# Substitutions in a minibinder against a DUF3000 domain-containing protein

The target is a DUF3000 domain-containing protein from Winkia.

Target sequence: MWYVNERPPEEFVEALLSLRQAGKESKWQIQEVPAPSRLSPYAAALALSAETAHARFVVLYDPQGQPGWDSHFRIVIMARSEIEYEFASDPLLADVVWAWLGEALDAAGAGRHAITGTVTRTESQSFGATELLGGRLHVELRASWSPNTEILGPHLQALDYLMMSLTGTQLHEVV

Starting binder sequence: SDDEDFEALLEILKEFGGDEELIELFKELGSSENFEEKVRKIVRILKERHGLNMDQVFSVFKVGGIHPFLILLLVFEEEQQ

In silico complex, binder last:
Amino acid sequence: MWYVNERPPEEFVEALLSLRQAGKESKWQIQEVPAPSRLSPYAAALALSAETAHARFVVLYDPQGQPGWDSHFRIVIMARSEIEYEFASDPLLADVVWAWLGEALDAAGAGRHAITGTVTRTESQSFGATELLGGRLHVELRASWSPNTEILGPHLQALDYLMMSLTGTQLHEVV
Amino acid sequence: SDDEDFEALLEILKEFGGDEELIELFKELGSSENFEEKVRKIVRILKERHGLNMDQVFSVFKVGGIHPFLILLLVFEEEQQ
């Protein structure tokens, strides 16, 4: 028997439903994309896009948990944005971007533990036909953490808030 | 591994009569482009051409190491209406 009637575990389904609901409320264009195939028995991946930024939100789930997760879930993000070039000389840029992640998680009520990550900055300069392109600065945040519960909607909402900070917009406001 | 998952998928697809359209669609899922459209086509083929129910569709994707679970849940809910 090559297949088994196998629905995903209910804990994972609850997490996915919370992500779907949060995605409906997001200002960003969100779509499901291929998930990593070998990190856990179950996974899902979302791509978020905006004019000057994009992100990936990956949920990993293992009913047995994995070393270092202290949870059945792990969330992994990548967020990349063009940043105002005047920040190229700011020695605290990476610290600020990292702080924005923490603030976004707090603002969304996304309880988590075992958070880790990196901030990478990339500076480029264009030459040639026009100088209108000028210098460009990109920042890339990669992070992972373990959520405290299976209700993951707040964690996606936190990525929405982080994207607002990265693109230079105000924090999300109820109007 | 990726090789082992592909071999498992080929074994499953052999049971579907070597459906070449289905095989090609699975090979194309590695890219993000048109991912939902591709997944929905695969689901339709599995159900309409090969007679699978949604639990069996979940199993095919699971065995193949492909995790489009949000799309699959959406399709499942659409069919309950």
């Amino acid at each position: 028997m090559w297949y088994v009637n196998e629905r995903p575990p209910e804990e994972f389904v609850e997490a996915l439903l919370s992500l779907r609901q949060a995605g409906k409320e997001s200002k960003w264009q969100i779509q499901e994309v291929p998930a990593p195939s070998r990190l856990s028995p179950y996974a899902a991946a979302l791509a978020l896009s905006a004019e000057t930024a994009h992100a990936r939100f990956v949920v990993l789930y293992d009913p047995q948990g994995q070393p270092g997760w202290d949870s059945h879930f792990r969330i992994v993000i990548m967020a990349r944005s063009e940043i105002e070039y005047e920040f190229a000389s700011d020695p605290l840029l990476a610290d600020v971007v990292w702080a924005w992640l923490g603030e976004a998680l707090d603002a969304a009520g996304a309880g988590r533990h075992a958070i880790t990550g990196t901030v990478t900055r990339t500076e480029s300069q264009s030459f040639g036909a026009t100088e209108l392109l000028g210098g460009r600065l990109h920042v890339e945040l990669r992070a992972s953490w373990s959520p405290n519960t299976e209700i993951l909607g707040p964690h996606l909402q936190a990525l929405d808030y982080l994207m607002m900070s990265l693109t230079g917009t105000q924090l999300h406001e109820v109007v | 591994s990726d090789d082992e998952d592909f071999e498992a998928l080929l074994e499953i697809l052999k049971e579907f009569g070597g459906d070449e359209e289905l095989i090609e669609l699975f090979k194309e899922l590695g890219s993000s482009e048109n991912f939902e459209e591709k997944v929905r086509k695969i689901v339709r083929i599995l159900k309409e051409r090969h007679g699978l129910n949604m639990d069996q569709v979940f199993s095919v994707f699971k065995v193949g190491g492909i995790h489009p679970f949000l799309i699959l849940l959406l399709v499942f809910e659409e069919e309950q209406q």

All structures and outcomes here are computed predictions, not experimental measurements.

## 1. p.Glu15Lys

Binder Glu15, in helix 1, hydrogen-bonds to target Trp2 and packs against it. The lysine variant is predicted to bind about as well as its parent, meaning the best design so far, which therefore stays unchanged.

Lys15 keeps the packing without the hydrogen bond, suggesting that this bond adds little. Elsewhere, binder Glu4 meets target Arg38, and binder Gln56 loses contact with target Tyr3.

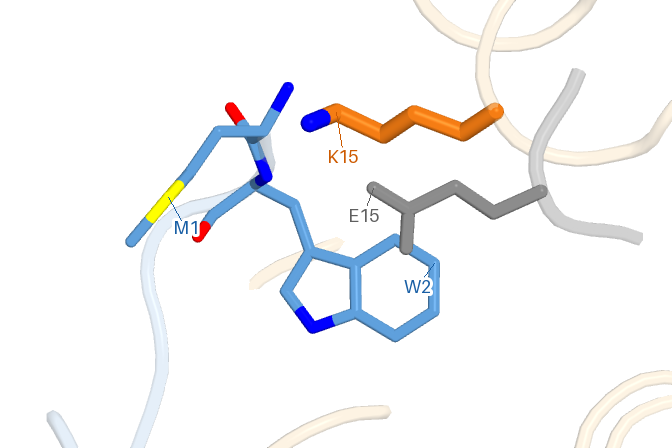
The p.Glu15Lys site, with the old side chain in gray, the new one in orange, and target Met1 and Trp2 in blue. Here and below, any dashes link polar atoms that lie close in one sampled model; the discussion ignores those that don't recur across predictions.

## 2. p.His67Leu

From a binder loop, His67 rests against target Tyr42 and Ala43 and hydrogen-bonds to the Ala43 backbone. The computed effect of leucine on binding is unfavorable, so histidine stays.

The variant cannot be placed reliably on the target. Leucine's side chain cannot hydrogen-bond, which may explain the loss.

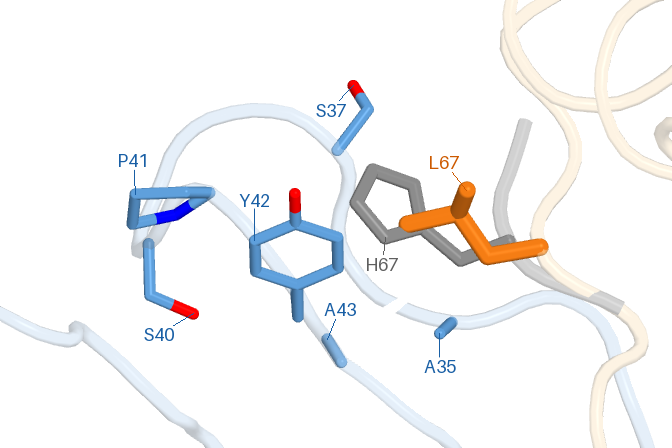
The p.His67Leu site with target Pro41, Tyr42 and Ala43.

## 3. p.Leu74Ile

Binder Leu74, in helix 5, only grazes target Arg20. The modelled interaction is essentially unaffected by isoleucine, and the parent stands.

Ile74 packs against that arginine, while binder Leu70 loses its packing with target Glu32 and Leu46. The gain and losses may offset each other. Binder Glu4 also forms a salt bridge with target Arg38.

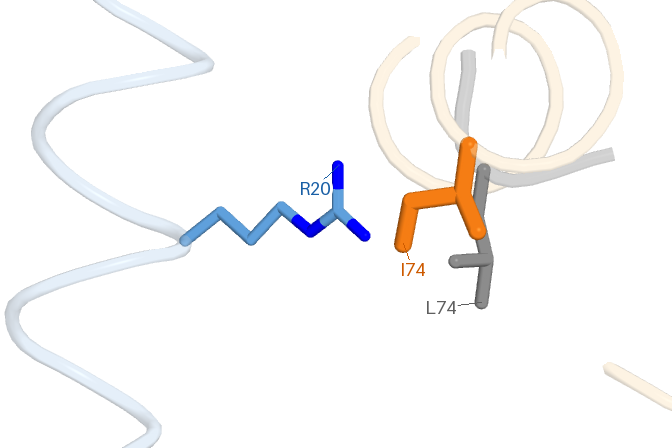
The p.Leu74Ile site with target Arg20.

## 4. p.Phe58Lys

In helix 4, binder Phe58 lies against target Pro8. With lysine here, predicted affinity goes down, and the substitution is dropped.

No dependable model of the complex emerges. Aromatic rings stack well on proline, and a flexible, charged side chain probably replaces that surface poorly.

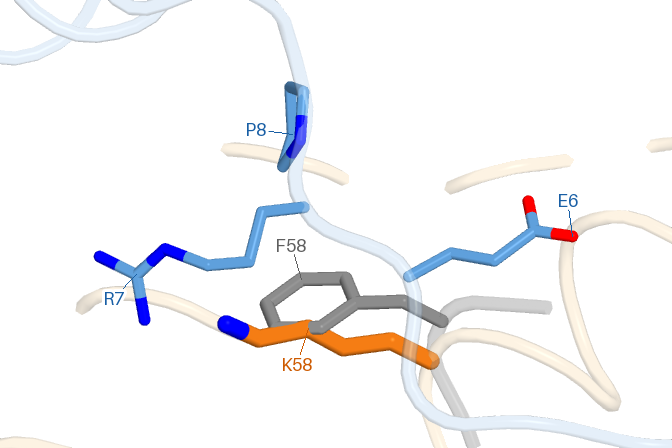
The p.Phe58Lys site with target Glu6, Arg7 and Pro8.

## 5. p.Phe69His

Binder Phe69, in helix 5, nestles among target Pro8, Phe12 and Tyr42, while its backbone hydrogen-bonds to target Glu32. The histidine variant is predicted to bind more weakly than the parent and is set aside.

Its position on the target is uncertain. Histidine is smaller and more polar than phenylalanine, so it likely suits this hydrophobic patch less well.

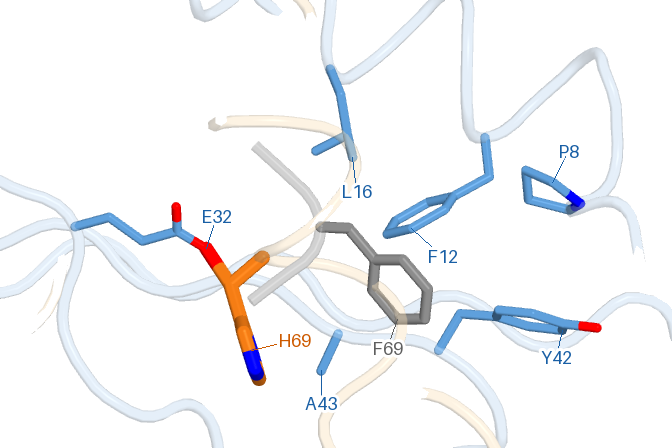
The p.Phe69His site with target Pro8, Phe12, Glu32 and Tyr42.

## 6. p.Phe69Ala

Alanine removes the same binder ring from between target Pro8, Phe12 and Tyr42. The prediction for binding is unfavorable, and the parent keeps Phe69.

The bound arrangement is again unresolved. Alanine could still offer the backbone hydrogen bond, so the result suggests that the side chain's packing matters.

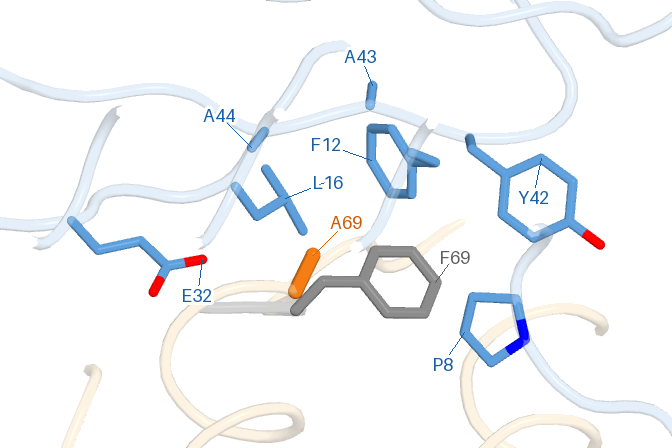
The p.Phe69Ala site with target Pro8, Phe12, Leu16 and Tyr42.

## 7. p.Glu77Asp

Binder Glu77, in helix 5, forms a salt bridge with target Arg20. The predicted interaction is about the same with aspartate, so the parent is retained.

Asp77 makes the same bridge despite being one methylene shorter. The long, flexible arginine can presumably reach either acid.

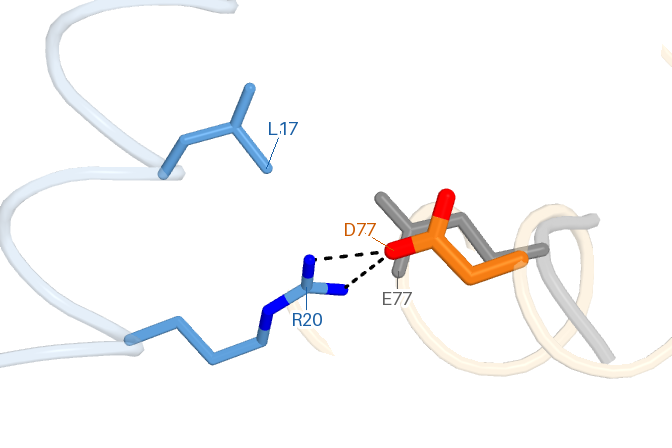
The p.Glu77Asp site with target Leu17 and Arg20.

## 8. p.Lys62Gly

Binder Lys62, in helix 4, leans on target Pro41 and Tyr42. With glycine, computed affinity falls sharply, and lysine stays.

The model gives no trustworthy placement. Glycine removes the hydrocarbon stretch that lets lysine pack against rings, and it may also loosen the helix. This variant cannot separate those effects.

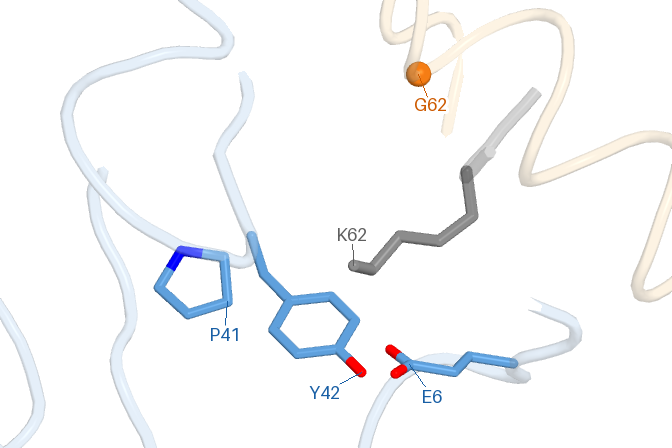
The p.Lys62Gly site with target Glu6, Pro41 and Tyr42.

## 9. p.Phe16Leu

Binder Phe16, in helix 1, makes only glancing contact with target Trp2. The leucine variant is predicted to bind more tightly and becomes the parent.

The new leucine has no consistent target contact in this model, but binder Leu52 now packs against target Trp2. The benefit may be indirect, with a smaller side chain letting its neighbours settle around the tryptophan.

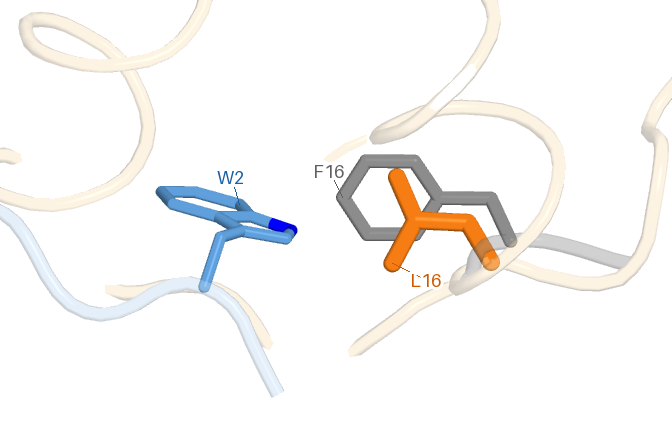
The p.Phe16Leu site with target Trp2.

## 10. p.Phe76Glu

Binder Phe76, in helix 5, touches target Arg7 in the starting design but has no persistent target contact in the current parent. The computed effect of glutamate on binding is favorable, and it is carried forward alongside p.Phe16Leu.

Glu76 forms a salt bridge with target Arg7. The gain plausibly comes from exchanging an underused hydrophobic ring for a complementary charge.

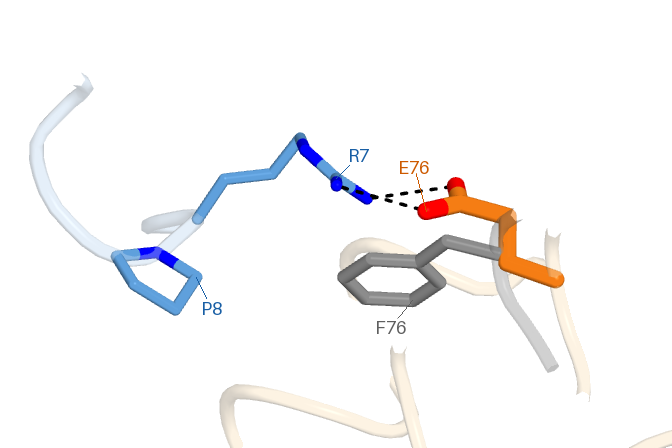
The p.Phe76Glu site with target Arg7 and Pro8.

## 11. p.Leu74Tyr

Binder Leu74 still just brushes target Arg20. The modelled interaction suffers with tyrosine, so leucine remains.

Tyr74 packs against the arginine, as isoleucine does without any benefit. That contact does not explain the decline, although the larger ring may be harder to accommodate.

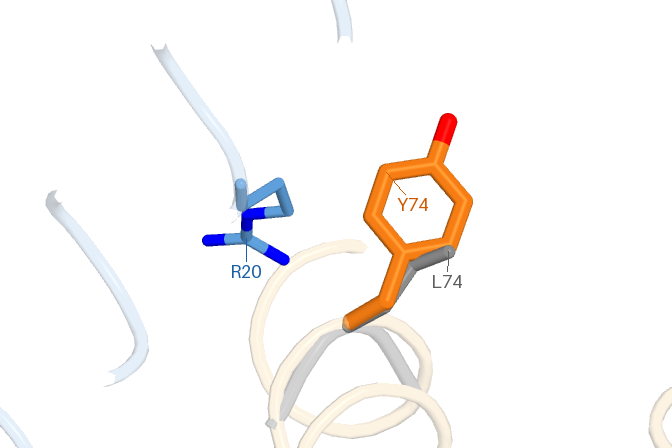
The p.Leu74Tyr site with target Arg20.

## 12. p.Glu4Asp

Binder Glu4, in helix 1, has no stable target contact in the parent. With aspartate, predicted affinity holds steady, and the substitution is not kept.

Asp4 only skims target Arg38. Exchanging one acid for another at the edge of the interface probably changes little.

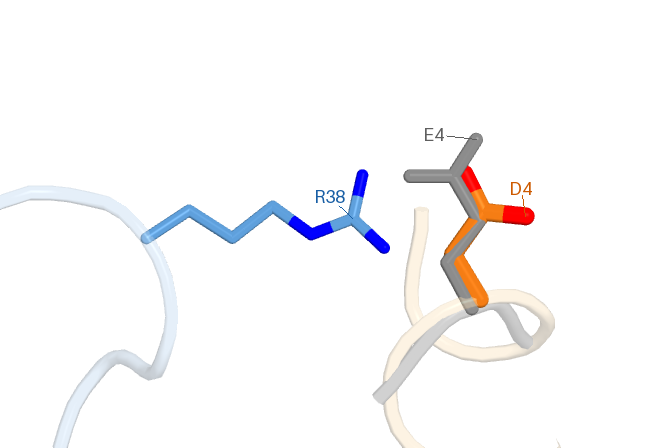
The p.Glu4Asp site with target Arg38.

## 13. p.Phe69Tyr

Binder Phe69 contacts target Pro8, Phe12 and Tyr42, with a hydrogen bond from its backbone to target Glu32. The tyrosine variant is expected to bind more tightly than the parent and takes its place.

Tyr69 preserves all these contacts and also reaches target Leu16. No new hydrogen bond to the target appears, so fuller packing is the likelier explanation. Together with the histidine and alanine variants, this suggests a preference for a large, mostly hydrophobic ring.

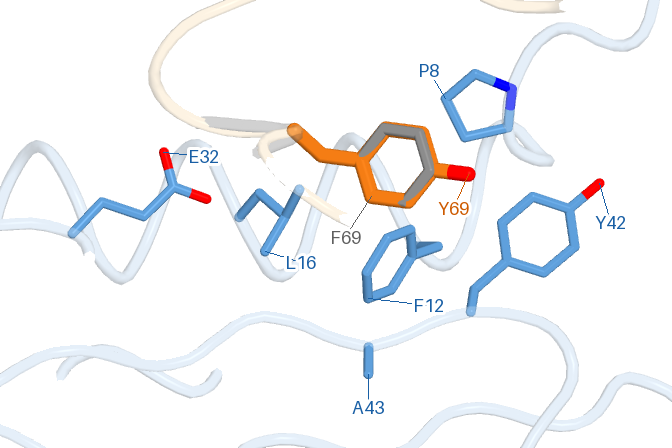
The p.Phe69Tyr site with target Pro8, Phe12, Leu16 and Tyr42.

## 14. p.Phe35Asp

Binder Phe35, in helix 3, lies across target Glu32, Val33 and Pro34. The predicted effect of aspartate on binding is strongly unfavorable, and phenylalanine stays.

Asp35 makes no lasting target contact, and binder Ser32 also loses its packing with target Val33. The substitution removes a broad nonpolar surface, and the new charge may be repelled by target Glu32.

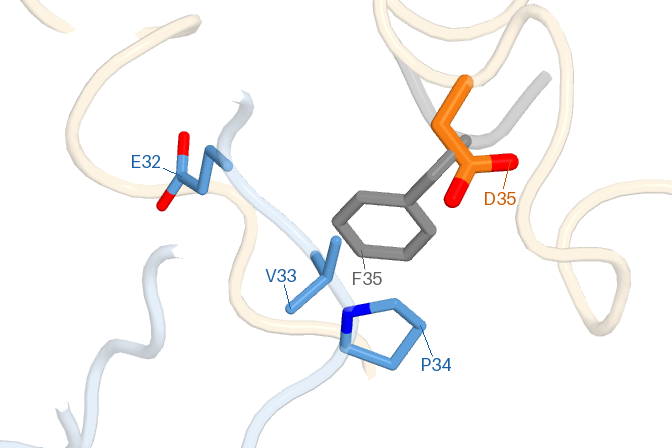
The p.Phe35Asp site with target Glu32, Val33 and Pro34.

## 15. p.Gln56Val

Binder Gln56, in helix 4, sits against target Tyr3. The modelled interaction suffers greatly with valine, so glutamine is retained.

The variant has no reliable bound model from which to read contacts. Short, branched valine may fit the site or the helix poorly. Losing the Tyr3 contact seems an insufficient explanation, since p.Glu15Lys loses it at no apparent cost.

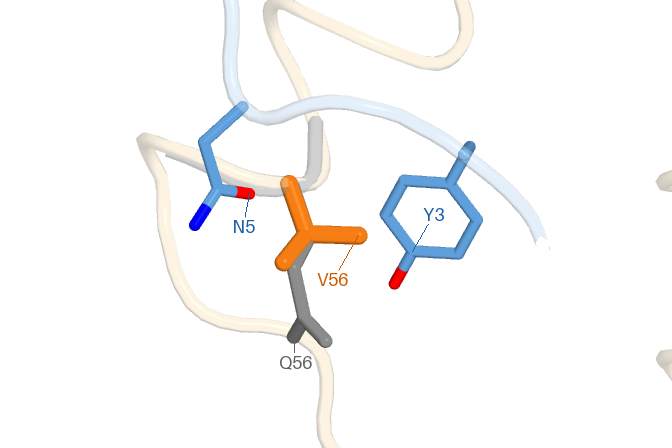
The p.Gln56Val variant overlaid on the earlier design's pose, with target Tyr3 and Asn5.

## The final design

The best design combines p.Phe16Leu, p.Phe76Glu and p.Phe69Tyr. It is predicted to bind far better than the starting design, and its interface is modelled with confidence. In this complex, binder Leu16 does pack against target Trp2.

Final binder sequence: SDDEDFEALLEILKELGGDEELIELFKELGSSENFEEKVRKIVRILKERHGLNMDQVFSVFKVGGIHPYLILLLVEEEEQQ

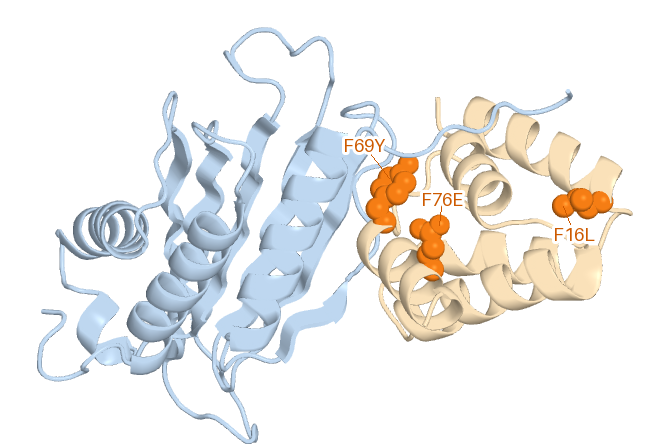
The final complex, with the target in pale blue, the binder in pale orange, and side chains that differ from the start as orange spheres.

## What this target wants from a binder

The predictions favor aromatic side chains at three binder positions. Tyrosine is the best tested at 69, facing target Pro8, Phe12, Leu16 and Tyr42. Phenylalanine suits 35, over target Glu32 to Pro34, and 58, against target Pro8. The models also favor keeping binder Gln56 and Lys62, whose long side chains meet target tyrosines, and His67, which hydrogen-bonds to the target backbone. At binder position 16, near target Trp2, leucine is preferred to phenylalanine.

Acids suit the target's arginines, with glutamate at binder position 76 facing Arg7 and either acid at 77 facing Arg20. Binder Asp55, Ser59, Leu70, Ile71 and Leu73 also line the modelled interface, though no variant tests them.

The predictions argue against charge in place of the rings at binder positions 35 and 58, smaller side chains at 69, glycine at 62, valine at 56, leucine at 67 and tyrosine at 74. Position 74 also shows that an added contact need not improve predicted binding.